# Fitting a helical minibinder to an aromatic face of a cyclophilin-like domain

An exposed patch of aromatic rings ringed by acidic side chains poses an awkward chemical problem: a binder has to cover the rings without stranding polar groups away from water. The target here, a cyclophilin-like domain-containing protein from Bacillota, presented such a patch across its strands and loops.

Target sequence: MKIRVTNNDLTIDYELNDSSAAKDLFSQLPITTEIKNYSDDEKIFYPKELDTSSTPSANAQAGDLGYFAPWGDVVLYYKDFGSYPGLYVLGKVINGKDNIEKLSGQVTISKLD

Starting binder: SNLSVEEKKALLREMFQEVDELKNAGKIDAAVDKLAEIRDLSEELADQSEEDKGFYFALAKILKRLIDTLRSGEISIEKFKKIANAHIEVHQ

Predicted complex (target, then binder):
């Protein structure tokens, strides 16, 4: 499963893993939303709640696509974060990693597959 | 502080229990002040504990976000309580 995040200026592509939460996100696409910058290490948006029942928790690193269930956000990491209960990795960047930190404004998240 | 890593971990658990009590009593401003103390203690633990650095670094960032978004009005008190409860459970 591959997805594209774009604001018509910058493009970032992710390959999703086979987890329940990644499949659930994929099923909600396309999404048009405002990307928010939180702190100096995260870009975020809010999908409908994801099913984490078969999703392993993991250590979130720069270039990972994460989901933080207590907050209900999908996170585009451009710096290493770490691991914490309720944090899941949905996929990894395959194209446009350097664009993550620069991404702002309204974005469209769409299927590439 | 001159507290050991283990003493700081014990203090952190006590402070989370205090947050739970303040929050349930409706003392939201006091609960937020206590969360700020936990955030600062988590930063200290991340600097002192090689083994648990990632966990306490993440905790400090999470609590900073929780405090900042409540104070700015970005999240409601009800969302604050829900998120705070999830983190209190981690530290029981």
């Amino acid at each position: 499963m591959k997805i594209r995040v774009t604001n018509n200026d910058l493009t970032i592509d992710y390959e999703l893993n086979d987890s329940s939460a990644a499949k659930d996100l994929f099923s909600q696409l396309p999404i048009t939303t405002e990307i928010k910058n939180y702190s100096d290490d995260e870009k975020i948006f809010y999908p409908k709640e994801l099913d984490t029942s078969s999703t392993p928790s993991a250590n979130a690193q720069a270039g990972d696509l994460g989901y933080f269930a207590p907050w209900g956000d999908v996170v585009l990491y451009y710096k290493d974060f770490g691991s914490y209960p309720g944090l899941y990795v949905l996929g990894k960047v395959i194209n446009g990693k350097d664009n993550i930190e620069k991404l702002s404004g309204q974005v469209t998240i769409s299927k590439l597959d | 502080s001159n507290l050991s890593v283990e003493e700081k971990k014990a203090l952190l658990r006590e402070m989370f229990q205090e947050v739970d009590e303040l929050k349930n009593a409706g003392k939201i401003d006091a609960a937020v002040d206590k969360l700020a103390e936990i955030r600062d203690l988590s930063e200290e633990l991340a600097d002192q504990s090689e083994e648990d650095k990632g966990f306490y670094f993440a905790l400090a960032k999470i609590l900073k976000r929780l405090i900042d978004t409540l104070r700015s009005g970005e999240i409601s008190i009800e969302k604050f309580k829900k998120i705070a409860n999830a983190h209190i459970e981690v530290h029981q």

The 92-residue binder met the patch with its third and fourth helices. All structures and binding changes came from computational prediction, with nothing measured at the bench. At each step, a script made substitutions in the incumbent, the best design so far.

## Isoleucine in place of His91

His91, near the end of the binder's helix 4, only grazed the target's Tyr84. With isoleucine there, binding was predicted to be comparable, and the incumbent stayed. Ile91 found no stable partner, and the binder's Lys61 stopped resting against the target's Asp41. In this design, position 91 apparently contributed little.

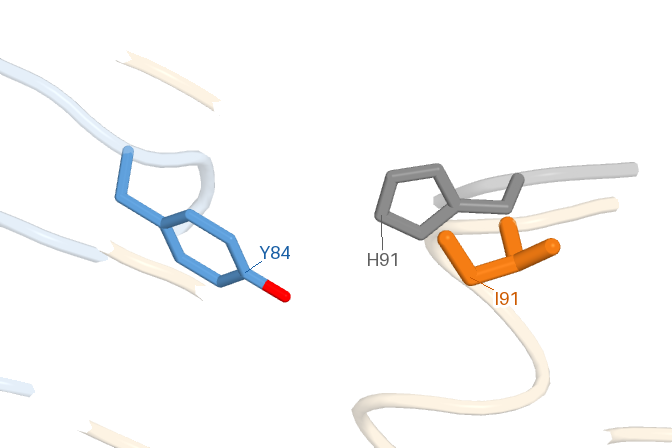
Isoleucine (orange) in place of His91 (gray), with the target's Tyr84 (blue). Dashes in these pictures mark polar contacts in a single prediction; a bond that most other predictions lack is treated as absent in the text.

## Tryptophan in place of Arg65, glutamate in place of Asp68

In helix 3, Arg65 lay against the target's Tyr38 and Trp71, hydrogen-bonded to Tyr46 and formed a salt bridge with Asp73. The binder's Asp68 had no lasting contact. Benchmarked against the incumbent, the pair ranked lower for predicted binding and was dropped. The complex could not be modelled reliably, though losing arginine's charge was a plausible cause.

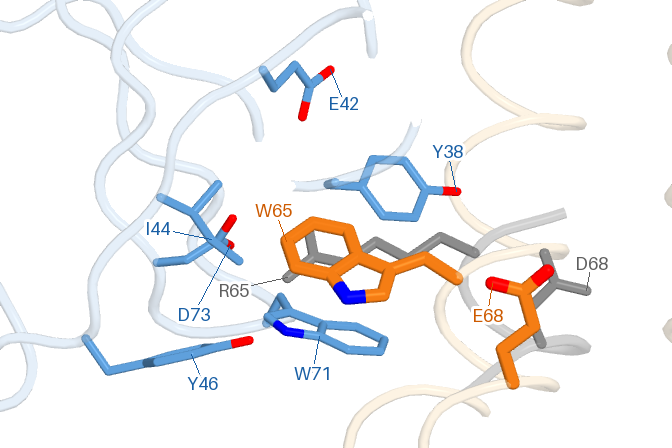
Tryptophan in place of Arg65 and glutamate in place of Asp68, with the target's Tyr38, Trp71 and Asp73.

## Leucine in place of His87

His87, in helix 4, touched the target's Phe68 and Tyr84 and hydrogen-bonded to the latter. With leucine in place, the modelled binder engaged the target far better and became the incumbent.

Leu87 kept only nonpolar contact with Tyr84. Elsewhere, the binder's Thr69 and Ile75 reached the target's Trp71, while Ala58 left Tyr84. Burying a polar imidazole may have cost more than its hydrogen bond repaid, and leucine perhaps let the helices settle differently.

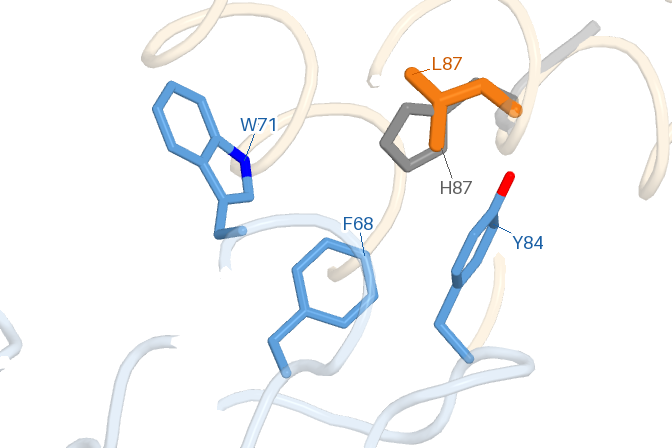
Leucine in place of His87, with the target's Phe68, Trp71 and Tyr84.

## Tyrosine in place of Gly54, glycine in place of Ala86

Gly54, in helix 3, skimmed the target's loop from Phe81 to Ser83, and Ala86, in helix 4, rested on its Pro70. With both substituted, binding was expected to be poorer, so neither was kept.

Tyr54 merely brushed the target's Asn59, Gly82 and Ser83, and Gly86 lost Pro70. The binder's Thr69 left Trp71, although Arg65 gained a backbone hydrogen bond with Tyr38. The large ring seemed to offer little in return for the lost methyl contact.

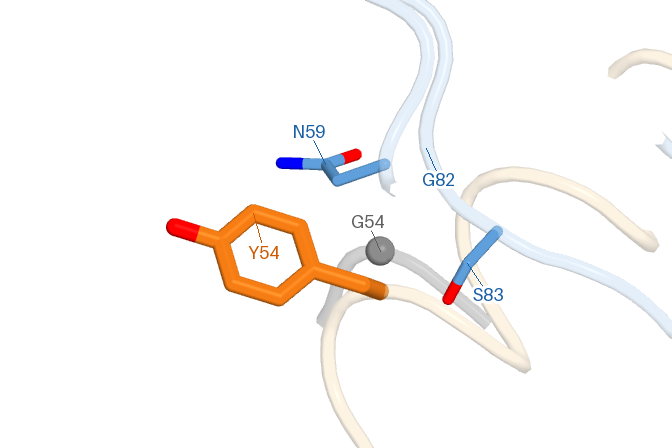
Tyrosine in place of Gly54, with the target's Asn59, Gly82 and Ser83.

## Asparagine in place of Asp68, glycine in place of Ala86

The binder's Asp68 had no regular partner, while Ala86 sat on the target's Pro70. Against the incumbent, this variant ranked far lower for predicted binding and was discarded.

Neither new residue held a contact, and the binder's Ile75 slipped off the target's Trp71. Glycine removes a methyl group and tends to loosen a helix. Its presence in both unfavorable pairs made it a suspect, but it was never tested alone.

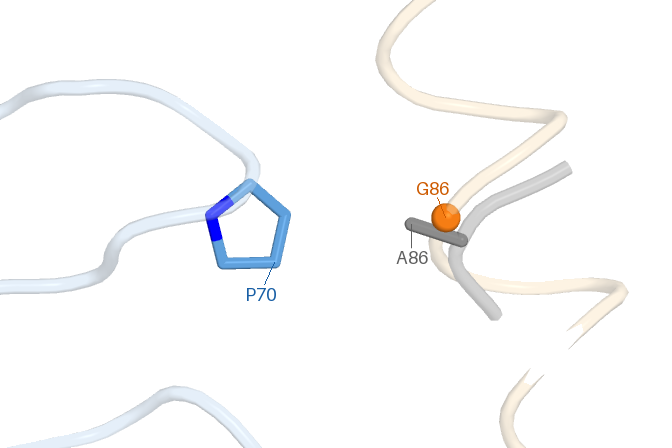
Glycine in place of Ala86, with the target's Pro70.

## Tyrosine in place of Phe55

Phe55, in helix 3, lay against the target's Tyr84 and Pro85. With tyrosine in place, the target was engaged less well in the model, and phenylalanine stayed.

Tyr55 kept both contacts, but the binder's His91 lost a hydrogen bond to Tyr84 that it made in the incumbent. The added hydroxyl may have disturbed this closely fitted corner.

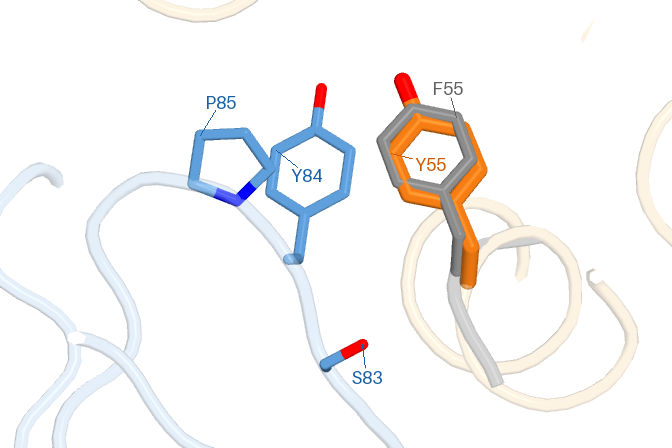
Tyrosine in place of Phe55, with the target's Ser83, Tyr84 and Pro85.

## Leucine in place of Lys64, threonine in place of Ile83

Lys64, in helix 3, did not settle on the target, whereas Ile83, in helix 4, leaned on its Trp71. Once both were substituted, predicted binding was poorer, and the incumbent stood.

Leu64 remained uninvolved. Thr83 touched the target's Pro70 and Trp71 and hydrogen-bonded to the Pro70 backbone, while the binder's Ala58 regained Tyr84. More contacts did not mean a better design, perhaps because a hydroxyl beside the indole was costly to desolvate.

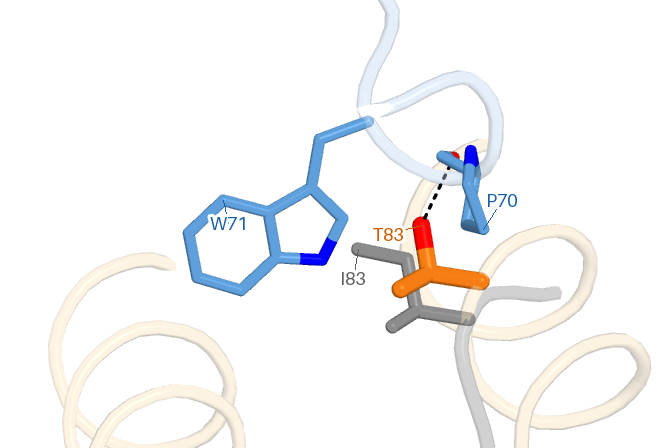
Threonine in place of Ile83, with the target's Pro70 and Trp71.

## Tryptophan in place of Phe55, proline in place of Ile83

Phe55 covered the target's Tyr84 and Pro85, and Ile83 its Trp71. Benchmarked against the incumbent, this pair ranked far lower for computed binding and was rejected. No trustworthy binding arrangement emerged. Proline could have broken helix 4, or tryptophan could have crowded the target's loop.

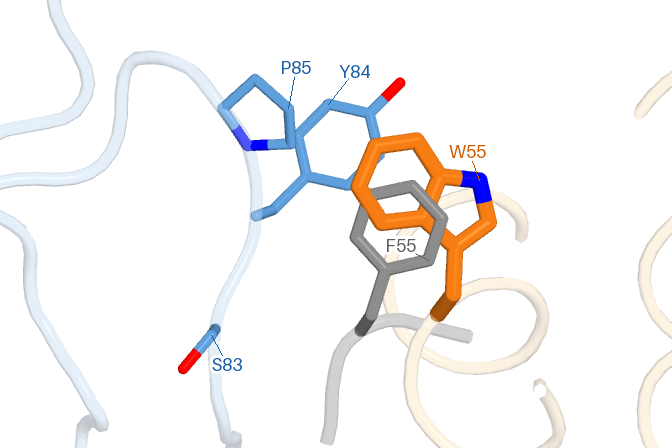
Tryptophan in place of Phe55, with the target's Ser83, Tyr84 and Pro85.

## Serine in place of Arg65, glutamate in place of Lys79

Arg65 bridged the target's Tyr38, Tyr46, Trp71 and Asp73, while Lys79, in helix 4, just reached Trp71. With serine and glutamate in place, predicted engagement was far worse, and both were abandoned.

Ser65 retained only Trp71, and Glu79 held nothing. The binder's Ile75 also left Trp71, though Ala58 regained Tyr84. Losing the salt bridge while making the binder more negative probably suited this acidic surface poorly.

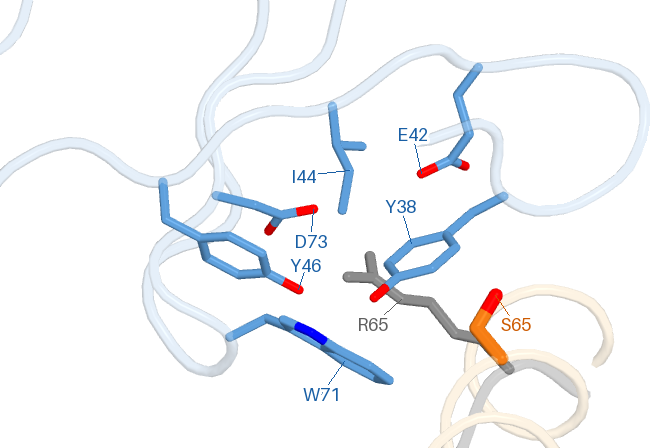
Serine in place of Arg65, with the target's Tyr38, Tyr46, Trp71 and Asp73.

## Glutamate in place of His91

In the incumbent, His91 both lay against the target's Tyr84 and hydrogen-bonded to it. With glutamate there, binding was expected to be poorer, so histidine remained.

Glu91 preserved the hydrogen bond but not the packing, suggesting that the ring mattered. Isoleucine had been tolerated earlier, but in a design where His91 hardly met the target.

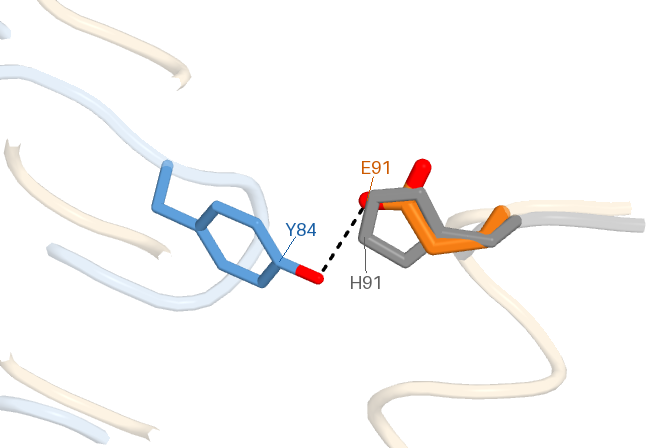
Glutamate in place of His91, with the target's Tyr84.

## Serine in place of Phe57, valine in place of Ile83

Phe57, in helix 3, made glancing contact with the target's Asp80 and Phe81, and Ile83 rested on its Trp71. Against the incumbent, the variant ranked higher for predicted binding, and both substitutions were carried forward.

Ser57 still skimmed Phe81 and Val83 still met Trp71, while the binder's Thr69 lost Trp71. These contacts did not explain the gain. Less bulk at either position may have allowed closer seating.

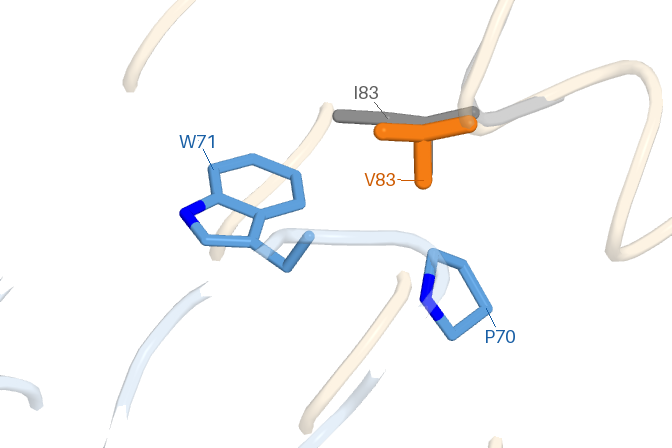
Valine in place of Ile83, with the target's Pro70 and Trp71.

## Phenylalanine in place of Leu87, tyrosine in place of His91

Leu87 and His91, a helical turn apart, both contacted the target's Tyr84, the histidine also through a hydrogen bond. With the two aromatics in place, modelled engagement was far worse, and the incumbent was retained. The binder's position on the target became uncertain, possibly because two larger rings could not fit around one tyrosine.

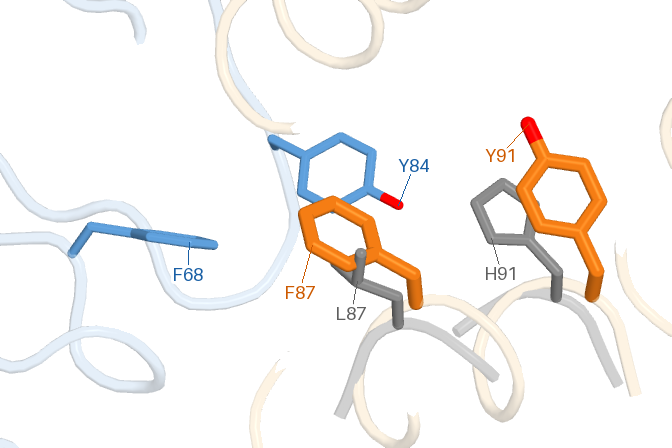
Phenylalanine in place of Leu87 and tyrosine in place of His91, with the target's Phe68 and Tyr84.

## Valine in place of Leu59, isoleucine in place of Val90

Leu59, in helix 3, touched the target's Tyr84, and Val90, in helix 4, touched Tyr84 and Pro85. When both were substituted, binding was predicted to be poorer, and neither was adopted.

The new residues kept the same partners, and the binder's Ala58 regained Tyr84. The contacts gave no clear reason, though side-chain shape may have mattered here.

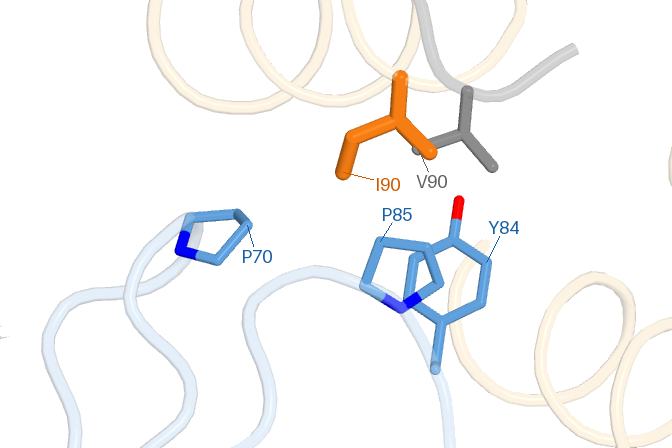
Isoleucine in place of Val90, with the target's Pro70, Tyr84 and Pro85.

## Leucine in place of Ile77, phenylalanine in place of Lys79

In helix 4, Ile77 had no persistent target contact, while Lys79 now lay along the target's Trp71 and hydrogen-bonded to its backbone. Benchmarked against the incumbent, this variant ranked higher for predicted binding and replaced it.

Leu77 stayed out of the interface, and Phe79 rested on Trp71 without the hydrogen bond. The binder's Arg65 also lost its bond to the target's Tyr46. Ring-to-ring contact was an attractive explanation, although an indirect contribution from Leu77 could not be excluded.

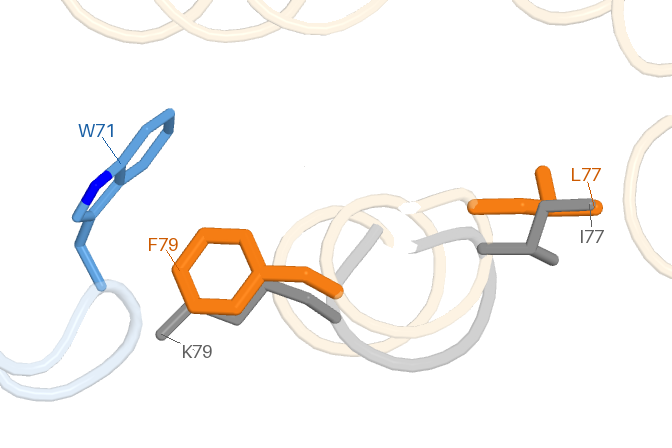
Phenylalanine in place of Lys79 and leucine in place of Ile77, with the target's Trp71.

## Tyrosine in place of Phe55, glutamine in place of Val83

Phe55 still covered the target's Tyr84 and Pro85, and Val83 its Trp71. With both substitutions in place, computed engagement was far worse, and the pair was set aside.

Tyr55 lost Pro85, while Gln83 touched Pro70 and Trp71 and hydrogen-bonded to the Pro70 backbone. The binder's Arg65 regained Tyr46 but lost a salt bridge to the target's Glu42, Lys61 lost a bond to the Phe81 backbone, and Ala86 left Pro70. Polar groups at these two nonpolar positions apparently unsettled the wider interface.

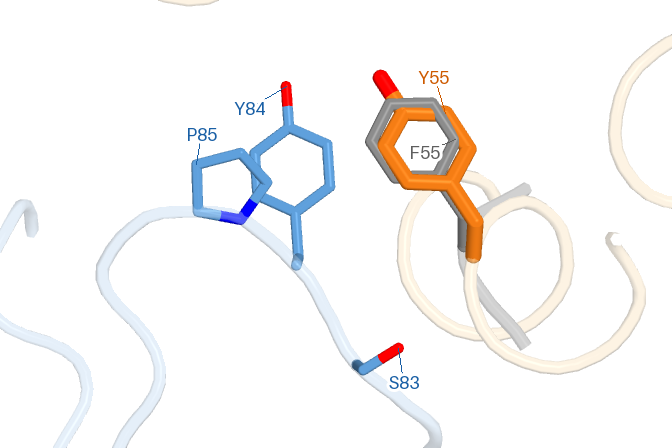
Tyrosine in place of Phe55, with the target's Ser83, Tyr84 and Pro85.

## Isoleucine in place of Ala58, aspartate in place of Glu74

Ala58, in helix 3, fitted against the target's Phe81 and Gly82. Glu74, in the loop after that helix, touched and hydrogen-bonded to the target's Tyr38. With both substituted, binding was expected to be far poorer, and the incumbent held.

Ile58 spread onto Ser83 and Tyr84, but the binder's Gly54 and Lys61 lost their hydrogen bonds to the backbone of that target loop. Asp74 no longer reached Tyr38. Isoleucine probably wedged helix and loop apart, and the shorter acid may have added to the loss.

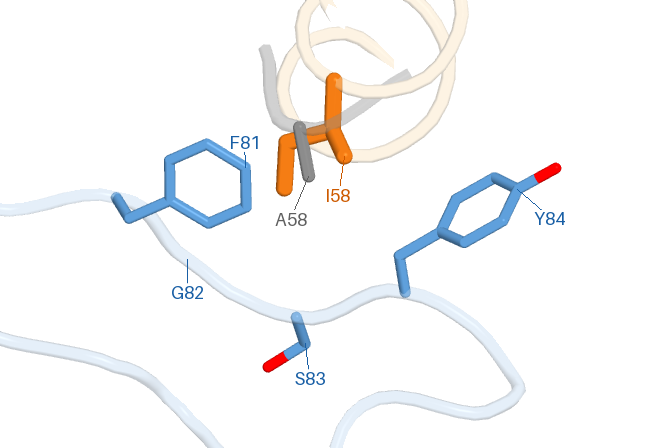
Isoleucine in place of Ala58, with the target's Phe81, Gly82, Ser83 and Tyr84.

## The final design

The best design carried Ser57, Leu77, Phe79, Val83 and Leu87. It ranked far above the starting binder for predicted binding, with a confidently modelled interface.

Final binder: SNLSVEEKKALLREMFQEVDELKNAGKIDAAVDKLAEIRDLSEELADQSEEDKGFYSALAKILKRLIDTLRSGEISLEFFKKVANALIEVHQ

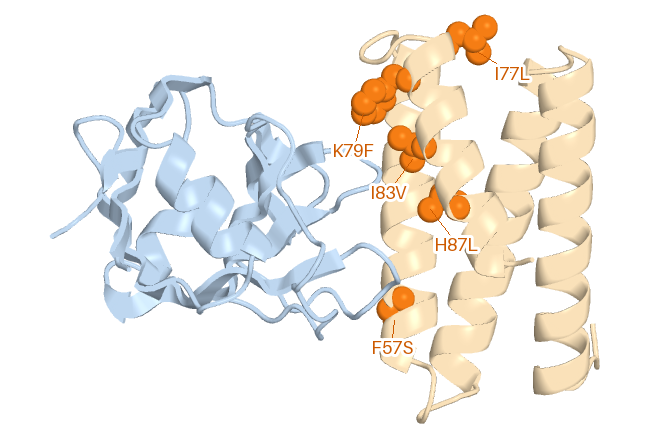
The final complex, with the target pale blue, the binder pale orange and side chains that differ from the start as orange spheres.

## What this target wanted from a binder

The predictions favored closely fitted nonpolar cover for two regions. Around the target's Tyr84, this came from the binder's Phe55, Leu59, Ile62, Leu87 and Val90, with His91 adding a ring and a hydrogen bond. Leucine at 87 was the one gain traceable to a single substitution. Around the target's Trp71 and Pro70, cover came from the binder's Leu66, Ile75, Phe79, Val83 and Ala86.

The favored design also kept long, charged side chains. Its Lys61 paired with the target's Asp41, its Arg65 with Glu42 and Asp73, and its Glu74 reached Tyr38. Small residues at binder positions 54 and 58 appeared to let helix 3 hydrogen-bond to the backbone of the target's Asp80 to Ser83 loop.

The predictions disfavored tyrosine at binder position 55 and glutamate at 91. Less certainly, because the substitutions came in pairs, they argued against replacing Arg65, bulk at 54 or 58, larger rings at 87 and 91, polar residues or proline at 83, and glycine at 86. Throughout, fit seemed to matter more than an extra hydrogen bond.